Client: What surface does this nanobody cover on its target, the hypersensitive response-inducing protein from leotiomyceta?

The target sequence is: MKFSAVALFAAAASATAIFKVSDFTAACIAHSAQCSYEFNLASTSTGETTGVSCSAQVTSDGSLPAVTDGTCKESSRTWTVTKNDDGSLVLTASQQATPSSSSTGSHTIAASELEFQQTGASTQQVYTGAAAFVLTS

The starting binder is: QVQLAETGGGLVQPGGARTLSCAASESLFGFAFVGWYRQAPGKPRELVAEIFPGGIINYGDSLKGRFTISRDNAANTVNLQMNNLAPEDTALYYCNALDARPPDSRYYWGQGTQVTVSS

Predicted complex (target, then binder):
Amino acid sequence: MKFSAVALFAAAASATAIFKVSDFTAACIAHSAQCSYEFNLASTSTGETTGVSCSAQVTSDGSLPAVTDGTCKESSRTWTVTKNDDGSLVLTASQQATPSSSSTGSHTIAASELEFQQTGASTQQVYTGAAAFVLTS
Amino acid sequence: QVQLAETGGGLVQPGGARTLSCAASESLFGFAFVGWYRQAPGKPRELVAEIFPGGIINYGDSLKGRFTISRDNAANTVNLQMNNLAPEDTALYYCNALDARPPDSRYYWGQGTQVTVSS
């Protein structure tokens, strides 16, 4: 009986960096039906440090909403936020790489990085995690 | 205020090797996007390599496996190993860090270290 210890090299789950997000904020606004996402989005393929400004303000119930049609100022880059059942959010961004293909990256915001805060009688969800992160494929 | 200091520059012969180090005045590199950039006279600054929290690495297109970026947490440094150097690698090399710790992200730049490749 032979047991070869085949070392399965799990390829280090080497995600590919597609975008850098910086100055990331996400919060529902106290005493308002509005929540906002704001961030800077920079491509890793160009080494740019000055990216494009991306934002959305969306009506919600005090919790951070999904975003299906996110846009960026003076840019064709698009983004979405998907809500998972476990309370986490997935930020996804895309940019057209060729006429027939796009570069897409994503990052999961853990539920532990989202806190409900109380301001007087208002309760609103706020992102409290890192202000910058990488969107990977 | 975080300060970055580059070391390891100097004169090197073609085909030679160099290791550049970027040291931070505070322990930040576990939380930061750290990059090496270079600028040759009369040319725009270009990305050489960057390393992200969690160890994801991105290299500039012109390097083609000759350069390696690494983080040394014990030394609180981010290093750039440069091999098979050529005259076109002559430039001022800068370290950059984007501190991702909340509430805001902050960029820090070093003053640069000169690498000169000459026959």

Consultant: It covers a patch of strands and adjoining loops, rich in alanine and threonine, with charges at the target's Lys20 and Asp23. All structures and outcomes here are computed predictions, with no experimental measurement behind them. Numbering is sequential along each chain, not by an antibody scheme.

The binder's Glu50 forms a salt bridge with target Lys20, against which binder Phe33 and Phe52 also rest. Binder Asn58, Ala100, Ser105 and Tyr107 hydrogen-bond to target Thr44, Ala131, Asp23 and Thr49, respectively.

Client: How does a candidate with the binder mutations Phe33Ser and Asp104Pro fare?

Consultant: It scores far below the start. Phe33 in CDR1 lies against target Lys20, Ala132 and Phe133, while Asp104 in CDR3 grazes target Ala131. The candidate has no reliable pose, so its new contacts are unknown. Serine removes aromatic surface and proline restricts the backbone, but their effects cannot be separated.

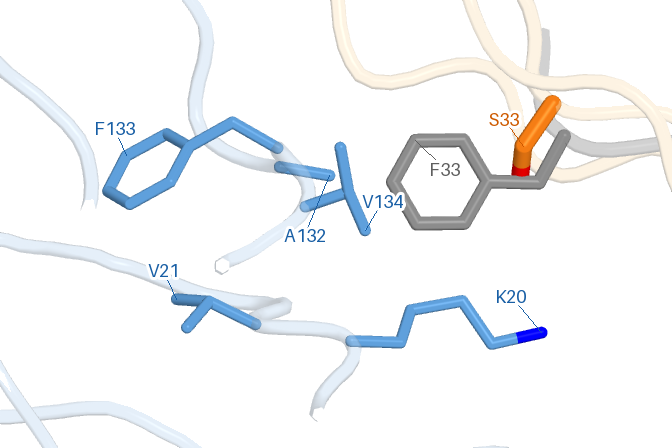
Phe33Ser, with the old side chain gray, the new one orange, and target residues including Lys20, Ala132 and Phe133 blue. Here and below, any dashes link polar atoms that lie close in one sampled model; the text follows the consensus of the predictions, so the two can differ.

Client: What about Phe52Trp in CDR2?

Consultant: Predicted affinity decreases sharply. Phenylalanine fits against target Ala17, Lys20 and Val134, and with tryptophan no convincing complex emerges. The larger ring probably does not fit that space.

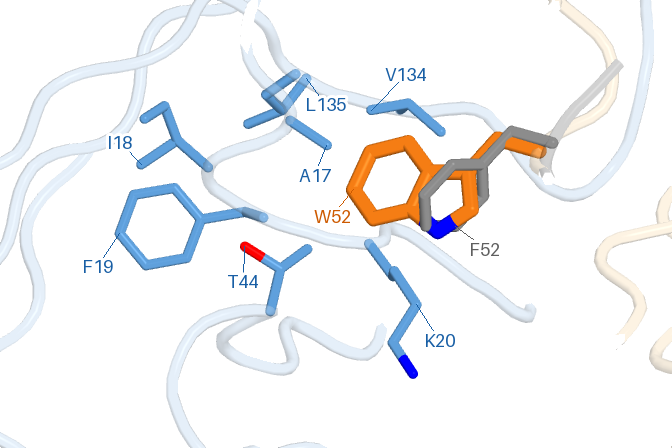
Phe52Trp laid onto the earlier pose, near target Ala17, Lys20 and Val134.

Client: And Ser105Leu in CDR3?

Consultant: It is computed to be strongly unfavorable. Serine hydrogen-bonds to both the backbone and side chain of target Asp23. Leucine has no hydroxyl and brings nonpolar bulk toward a charge, which may explain why the binder finds no dependable placement.

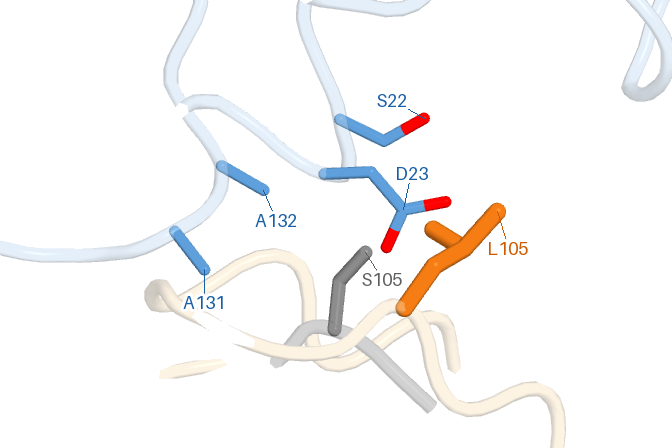
Ser105Leu laid onto the earlier pose, near target Ser22, Asp23 and Ala131.

Client: What does Asn58Leu do in CDR2?

Consultant: It is expected to hurt badly. Asparagine hydrogen-bonds to the backbone of target Thr44, and the pose becomes uncertain with leucine. The side chains are similar in size, so the polar amide is probably what matters.

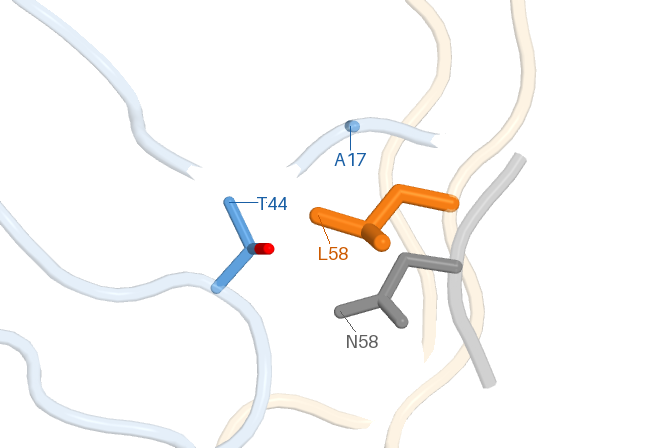
Asn58Leu beside target Ala17 and Thr44.

Client: Suppose Phe33Leu, Ile56Trp and Tyr107Thr come together?

Consultant: That candidate greatly underperforms the start in silico. It gives up the ring against target Lys20, Ala132 and Phe133, and the CDR3 tyrosine that lies on target Thr49 and bonds to its backbone. It also enlarges a CDR2 residue that skims target Ala15, Ala17 and Thr136. No trustworthy pose results, and any of these changes could be responsible.

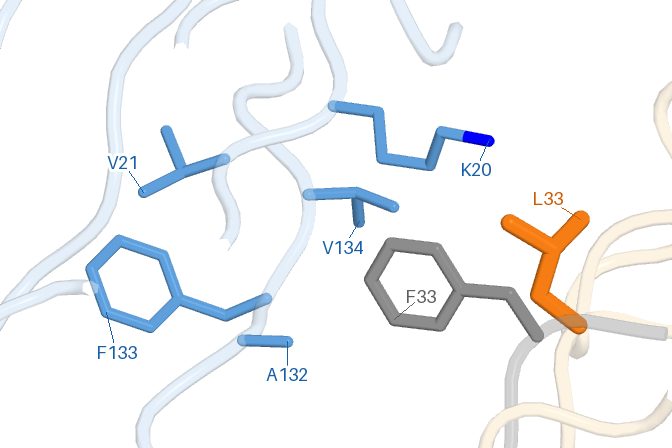
Phe33Leu beside target Lys20, Ala132 and Phe133.

Client: How about Ile56His with Pro103Met?

Consultant: Predicted affinity decreases steeply. Ile56 has only light contacts, and Pro103 in CDR3 just brushes target Ala131, so the contacts do not explain why this binder lacks a credible placement.

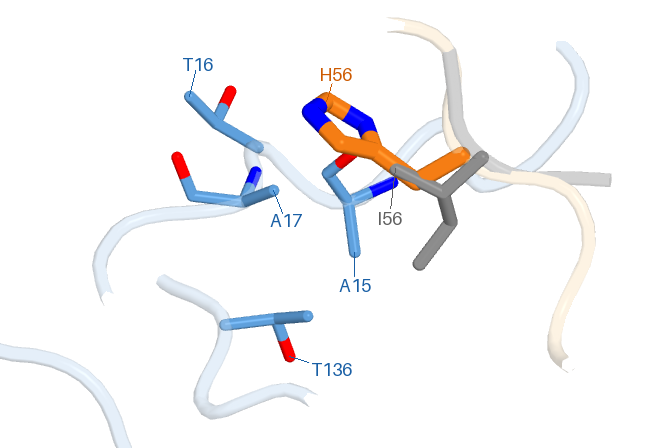
Ile56His laid onto the earlier pose, near target Ala15, Ala17 and Thr136.

Client: What happens with Asp104Ser?

Consultant: Predicted affinity increases greatly, and this becomes the running best. Aspartate grazes target Ala131; serine grazes both that residue and target Asp23. Elsewhere, binder Ile56 settles against target Ala15. Serine adds little direct contact, so a plausible reason is the removal of a negative charge near the negative Asp23.

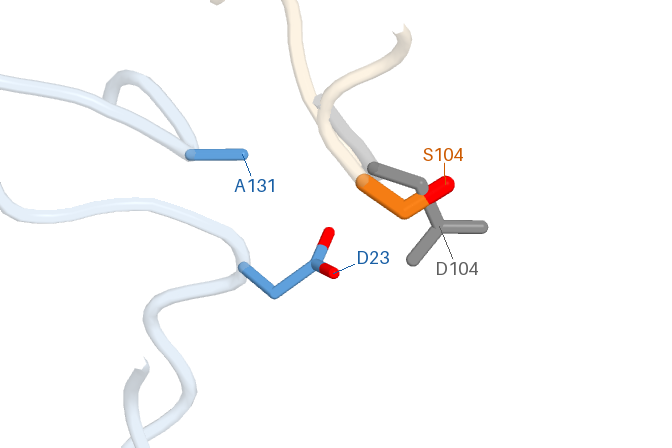
Asp104Ser beside target Asp23 and Ala131.

Client: On that design, what do Gly30Asn, Phe33Ser and Arg101Tyr do?

Consultant: Together they are computed to be favorable, and all join the running best. Ser33 only brushes target Lys20, where phenylalanine covers target Lys20 and Ala132 through Val134. Position 30 in CDR1 has no lasting contact either way, and position 101 in CDR3 loses a faint one with target Ala131.

Other residues adjust. Binder Ala32 meets target Ala132, and binder Leu98 meets target Ser22. The framework's Tyr37 trades contact with target Thr49 for a hydrogen bond to the backbone of target Gly47, while binder Tyr107 loses its bond to Thr49. No single mutation earns the credit, but Phe33 is evidently dispensable in this setting.

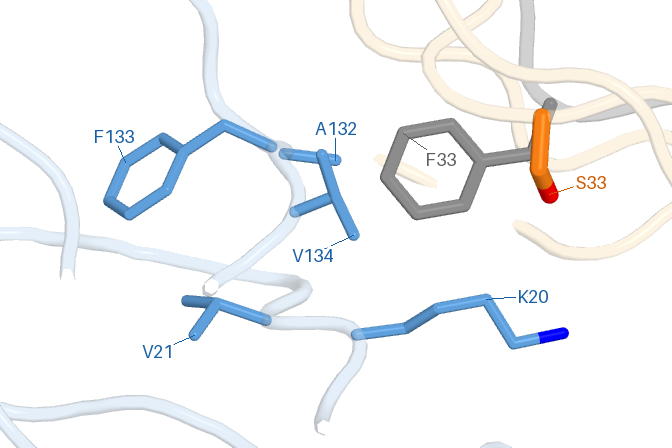
Phe33Ser beside target Lys20, Ala132, Phe133 and Val134.

Client: Where does a candidate with Glu50Gln, Leu98Thr and Ser105Arg land?

Consultant: It scores far below the running best. Neutral glutamine cannot keep the CDR2 salt bridge to target Lys20. Threonine shortens a CDR3 side chain resting on target Lys20, Ser22 and Ala132, and arginine replaces the hydroxyl bonded to target Asp23. Each could contribute, and the pose is too uncertain to show new contacts.

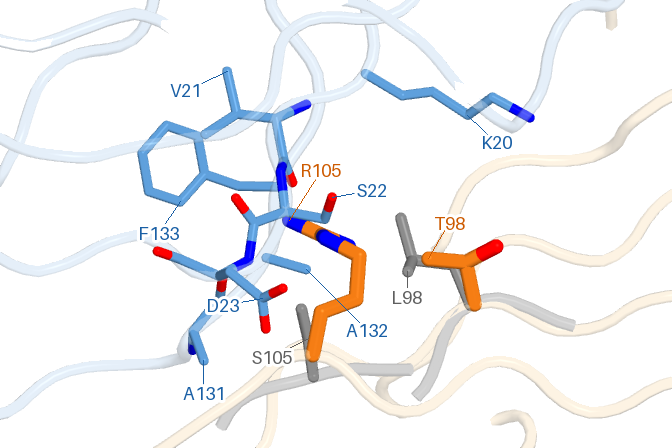
Ser105Arg and Leu98Thr laid onto the earlier pose, near target Lys20, Ser22 and Asp23.

Client: And Ile56Val, Leu98Glu and Asp99Asn?

Consultant: The set is expected to hurt severely. Valine trims the side chain against target Ala15 and Ala17, and glutamate puts a charge where leucine makes nonpolar contact. Asp99 in CDR3 hardly reaches target Ala132. Lost hydrophobic contact is a reasonable guess, but there is no reliable complex to support it.

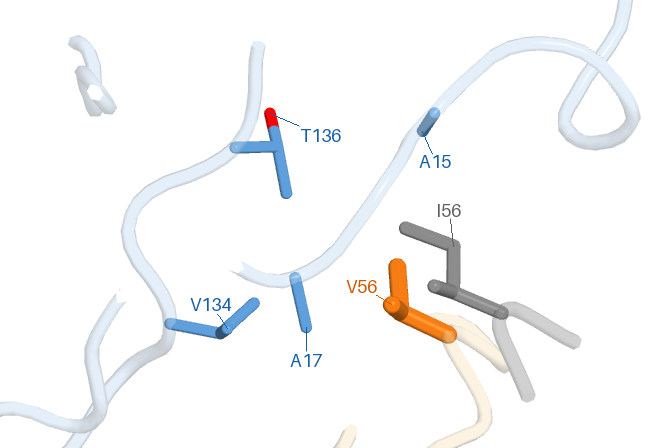
Ile56Val beside target Ala15, Ala17, Val134 and Thr136.

Client: What about Glu50His, Asp99Trp and Ser105Arg?

Consultant: They are computed to be highly unfavorable. The partners of target Lys20 and Asp23 are again replaced, a bulky ring enters near target Ala132, and no clear binding mode remains. Arginine might seem a natural match for aspartate, but neither combination containing Ser105Arg supports that idea.

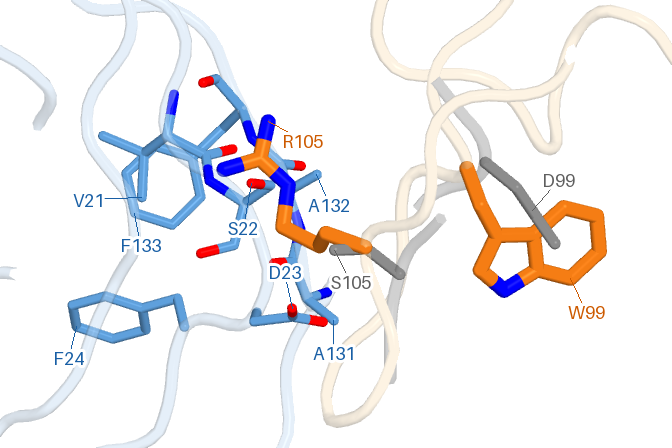
Ser105Arg and Asp99Trp laid onto the earlier pose, near target Asp23, Ala131 and Ala132.

Client: How does Pro103Arg compare?

Consultant: Predicted affinity is essentially unchanged, so the running best stays. Proline brushes target Ala131, whereas arginine has no persistent contact. Binder Tyr101 and Pro102 gain contact with target Ala130 and Ala131, and binder Arg106 hydrogen-bonds to target Ser22. Meanwhile, binder Leu98 and Ala100 ease off target Ser22 and Ala132, and the backbone of binder Ser105 loses its bond to target Asp23. Gains and losses appear to cancel.

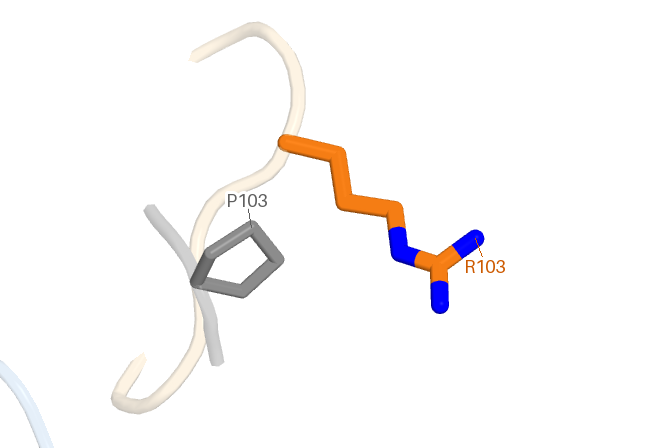
Pro103Arg with the old binder laid onto the new pose and no target residue close enough to draw.

Client: What does Ser105Ile do?

Consultant: It underperforms by a wide margin in silico. Serine bonds to target Asp23 and nestles against target Ala131, while isoleucine leaves the binder without a settled position. Taken with leucine and arginine, this suggests a need for a small hydrogen-bonding side chain.

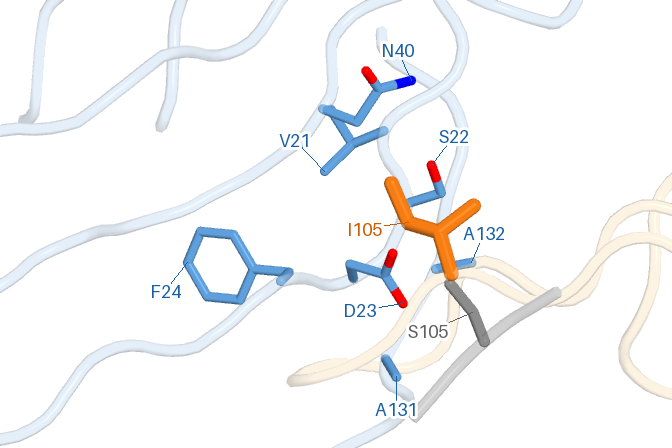
Ser105Ile laid onto the earlier pose, near target Ser22, Asp23 and Ala131.

Client: And Leu98Ile?

Consultant: Predicted affinity decreases drastically. Leucine rests on target Lys20, Ser22 and Ala132, and its isomer yields no dependable pose. Isoleucine is similarly hydrophobic but branches nearer the backbone, so shape probably matters here.

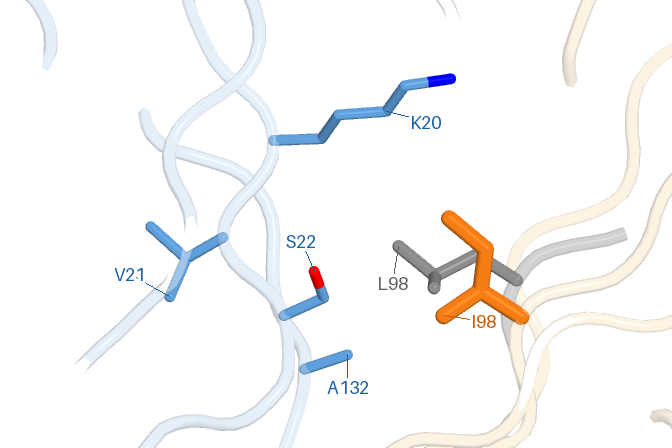
Leu98Ile beside target Lys20, Ser22 and Ala132.

Client: What happens with Asp99Thr and Pro103Arg together?

Consultant: This candidate outperforms the running best in silico and replaces it. Thr99 skims target Ala132 as aspartate does, and Arg103 lightly touches target Gly129 as well as Ala131. The backbone-to-backbone hydrogen bond with target Ala131 passes from binder Ala100 to Tyr101, and the backbone of binder Ser105 releases target Asp23. Since Pro103Arg alone is neutral, Asp99Thr appears to matter, by itself or through the pairing, perhaps by reshaping CDR3.

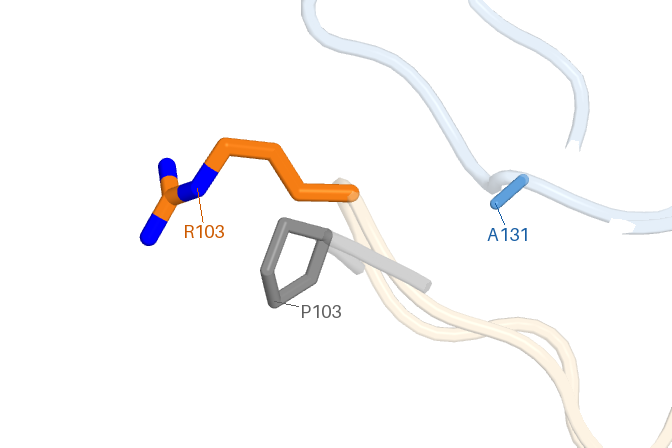
Pro103Arg beside target Ala131.

Client: How does Val34Ile in CDR1 fare on that design?

Consultant: It scores far below the running best. Neither side chain engages the target steadily, but binder Ala32 loses its contact with target Ala132. The extra bulk may displace CDR1 from within the nanobody.

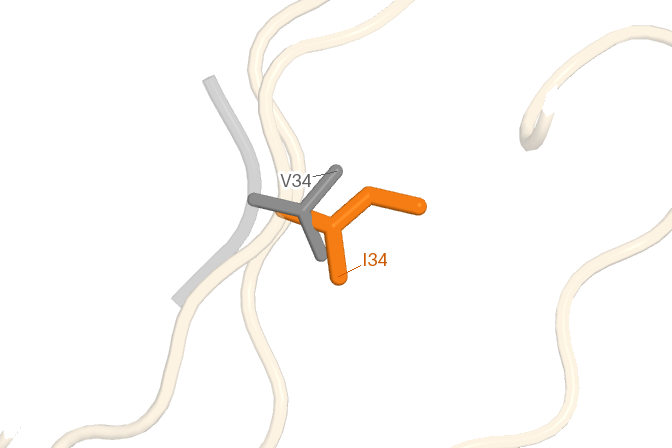
Val34Ile, with no target residue near enough to draw.

Client: And Ala32Leu with Val34Ile?

Consultant: The pair scores about level with the running best and is not carried forward. Ile34 still makes no lasting target contact, but Leu32 reaches target Lys20, Ala132, Phe133 and Val134, where alanine meets only Ala132. Leucine thus offsets the predicted cost of Val34Ile, plausibly by restoring contact through its longer reach. Its effect alone is unknown.

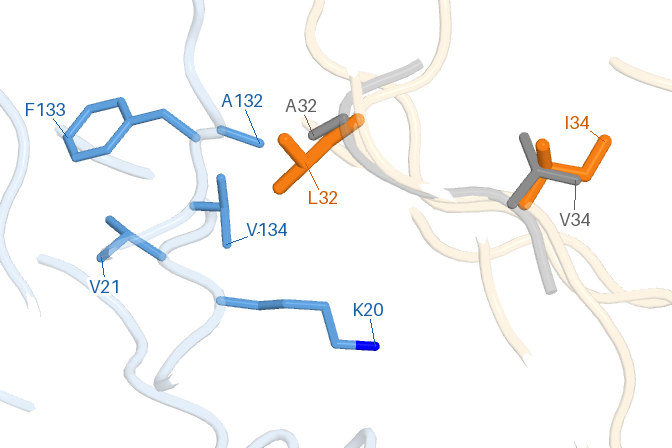
Ala32Leu and Val34Ile with target Lys20, Ala132, Phe133 and Val134.

Client: What about Thr99Ile with Tyr107Arg?

Consultant: They are expected to hurt greatly. Ile99 loses the light touch on target Ala132, while Arg107 lies on target Thr49 as tyrosine does. Binder Tyr37 and Tyr101 lose their hydrogen bonds to target Gly47 and Ala131, and binder Ala32 leaves Ala132. Tyr37 regains contact with Thr49, and the backbone of binder Ser105 bonds to target Asp23 again, apparently without making up the loss. Neither mutation can be singled out.

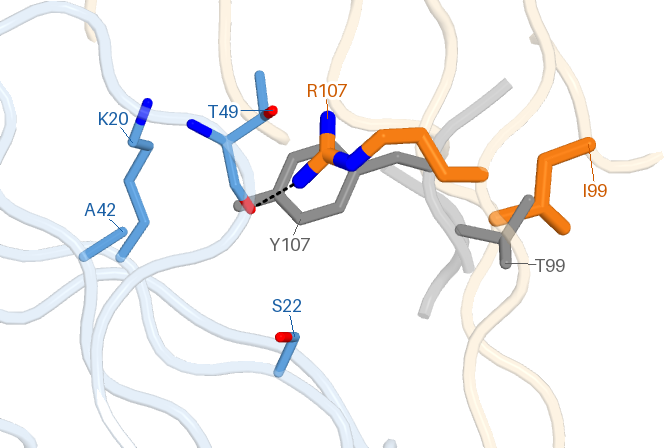
Tyr107Arg and Thr99Ile with target Lys20, Ser22, Ala42 and Thr49.

Client: Which design is best overall?

Consultant: The one carrying Gly30Asn, Phe33Ser, Asp99Thr, Arg101Tyr, Pro103Arg and Asp104Ser. It scores far above the start, and its interface is predicted with confidence.

Its sequence is: QVQLAETGGGLVQPGGARTLSCAASESLFNFASVGWYRQAPGKPRELVAEIFPGGIINYGDSLKGRFTISRDNAANTVNLQMNNLAPEDTALYYCNALTAYPRSSRYYWGQGTQVTVSS

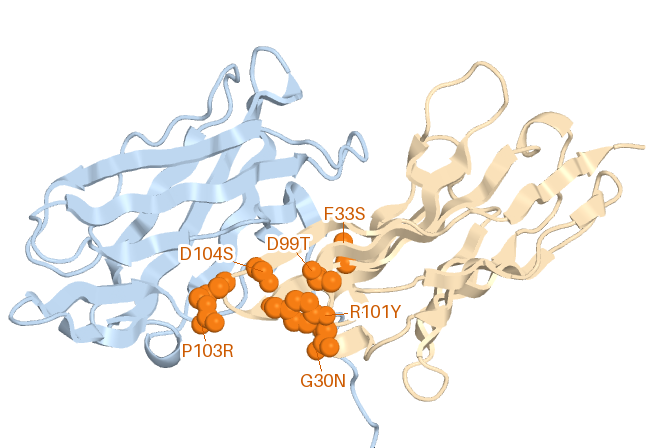
The whole final complex, with the target pale blue, the binder pale orange, and side chains that differ from the start as orange spheres.

Client: So what does this target want from a binder?

Consultant: The predictions favor a small hydroxyl at binder position 105 for target Asp23, and an amide at 58 for the backbone of target Thr44. They also favor closely fitted nonpolar shapes: binder Phe52 against target Ala17, Lys20 and Val134, and binder Leu98 against target Ser22 and Ala132. An acid at binder 50 for Lys20, isoleucine at 56 for target Ala15 and Ala17, and tyrosine at 107 for target Thr49 look worth keeping, though they change only in combinations. Binder Ala32, Tyr37 and the Tyr101 backbone add support at target Ala132, Gly47 and Ala131.

The predicted gains come mostly from the margins, most clearly with serine in place of aspartate at binder 104. The predictions argue against bulk at binder 105, a larger ring at 52, a nonpolar replacement at 58, branching near the backbone at 98, and enlarging 34 without compensation at 32.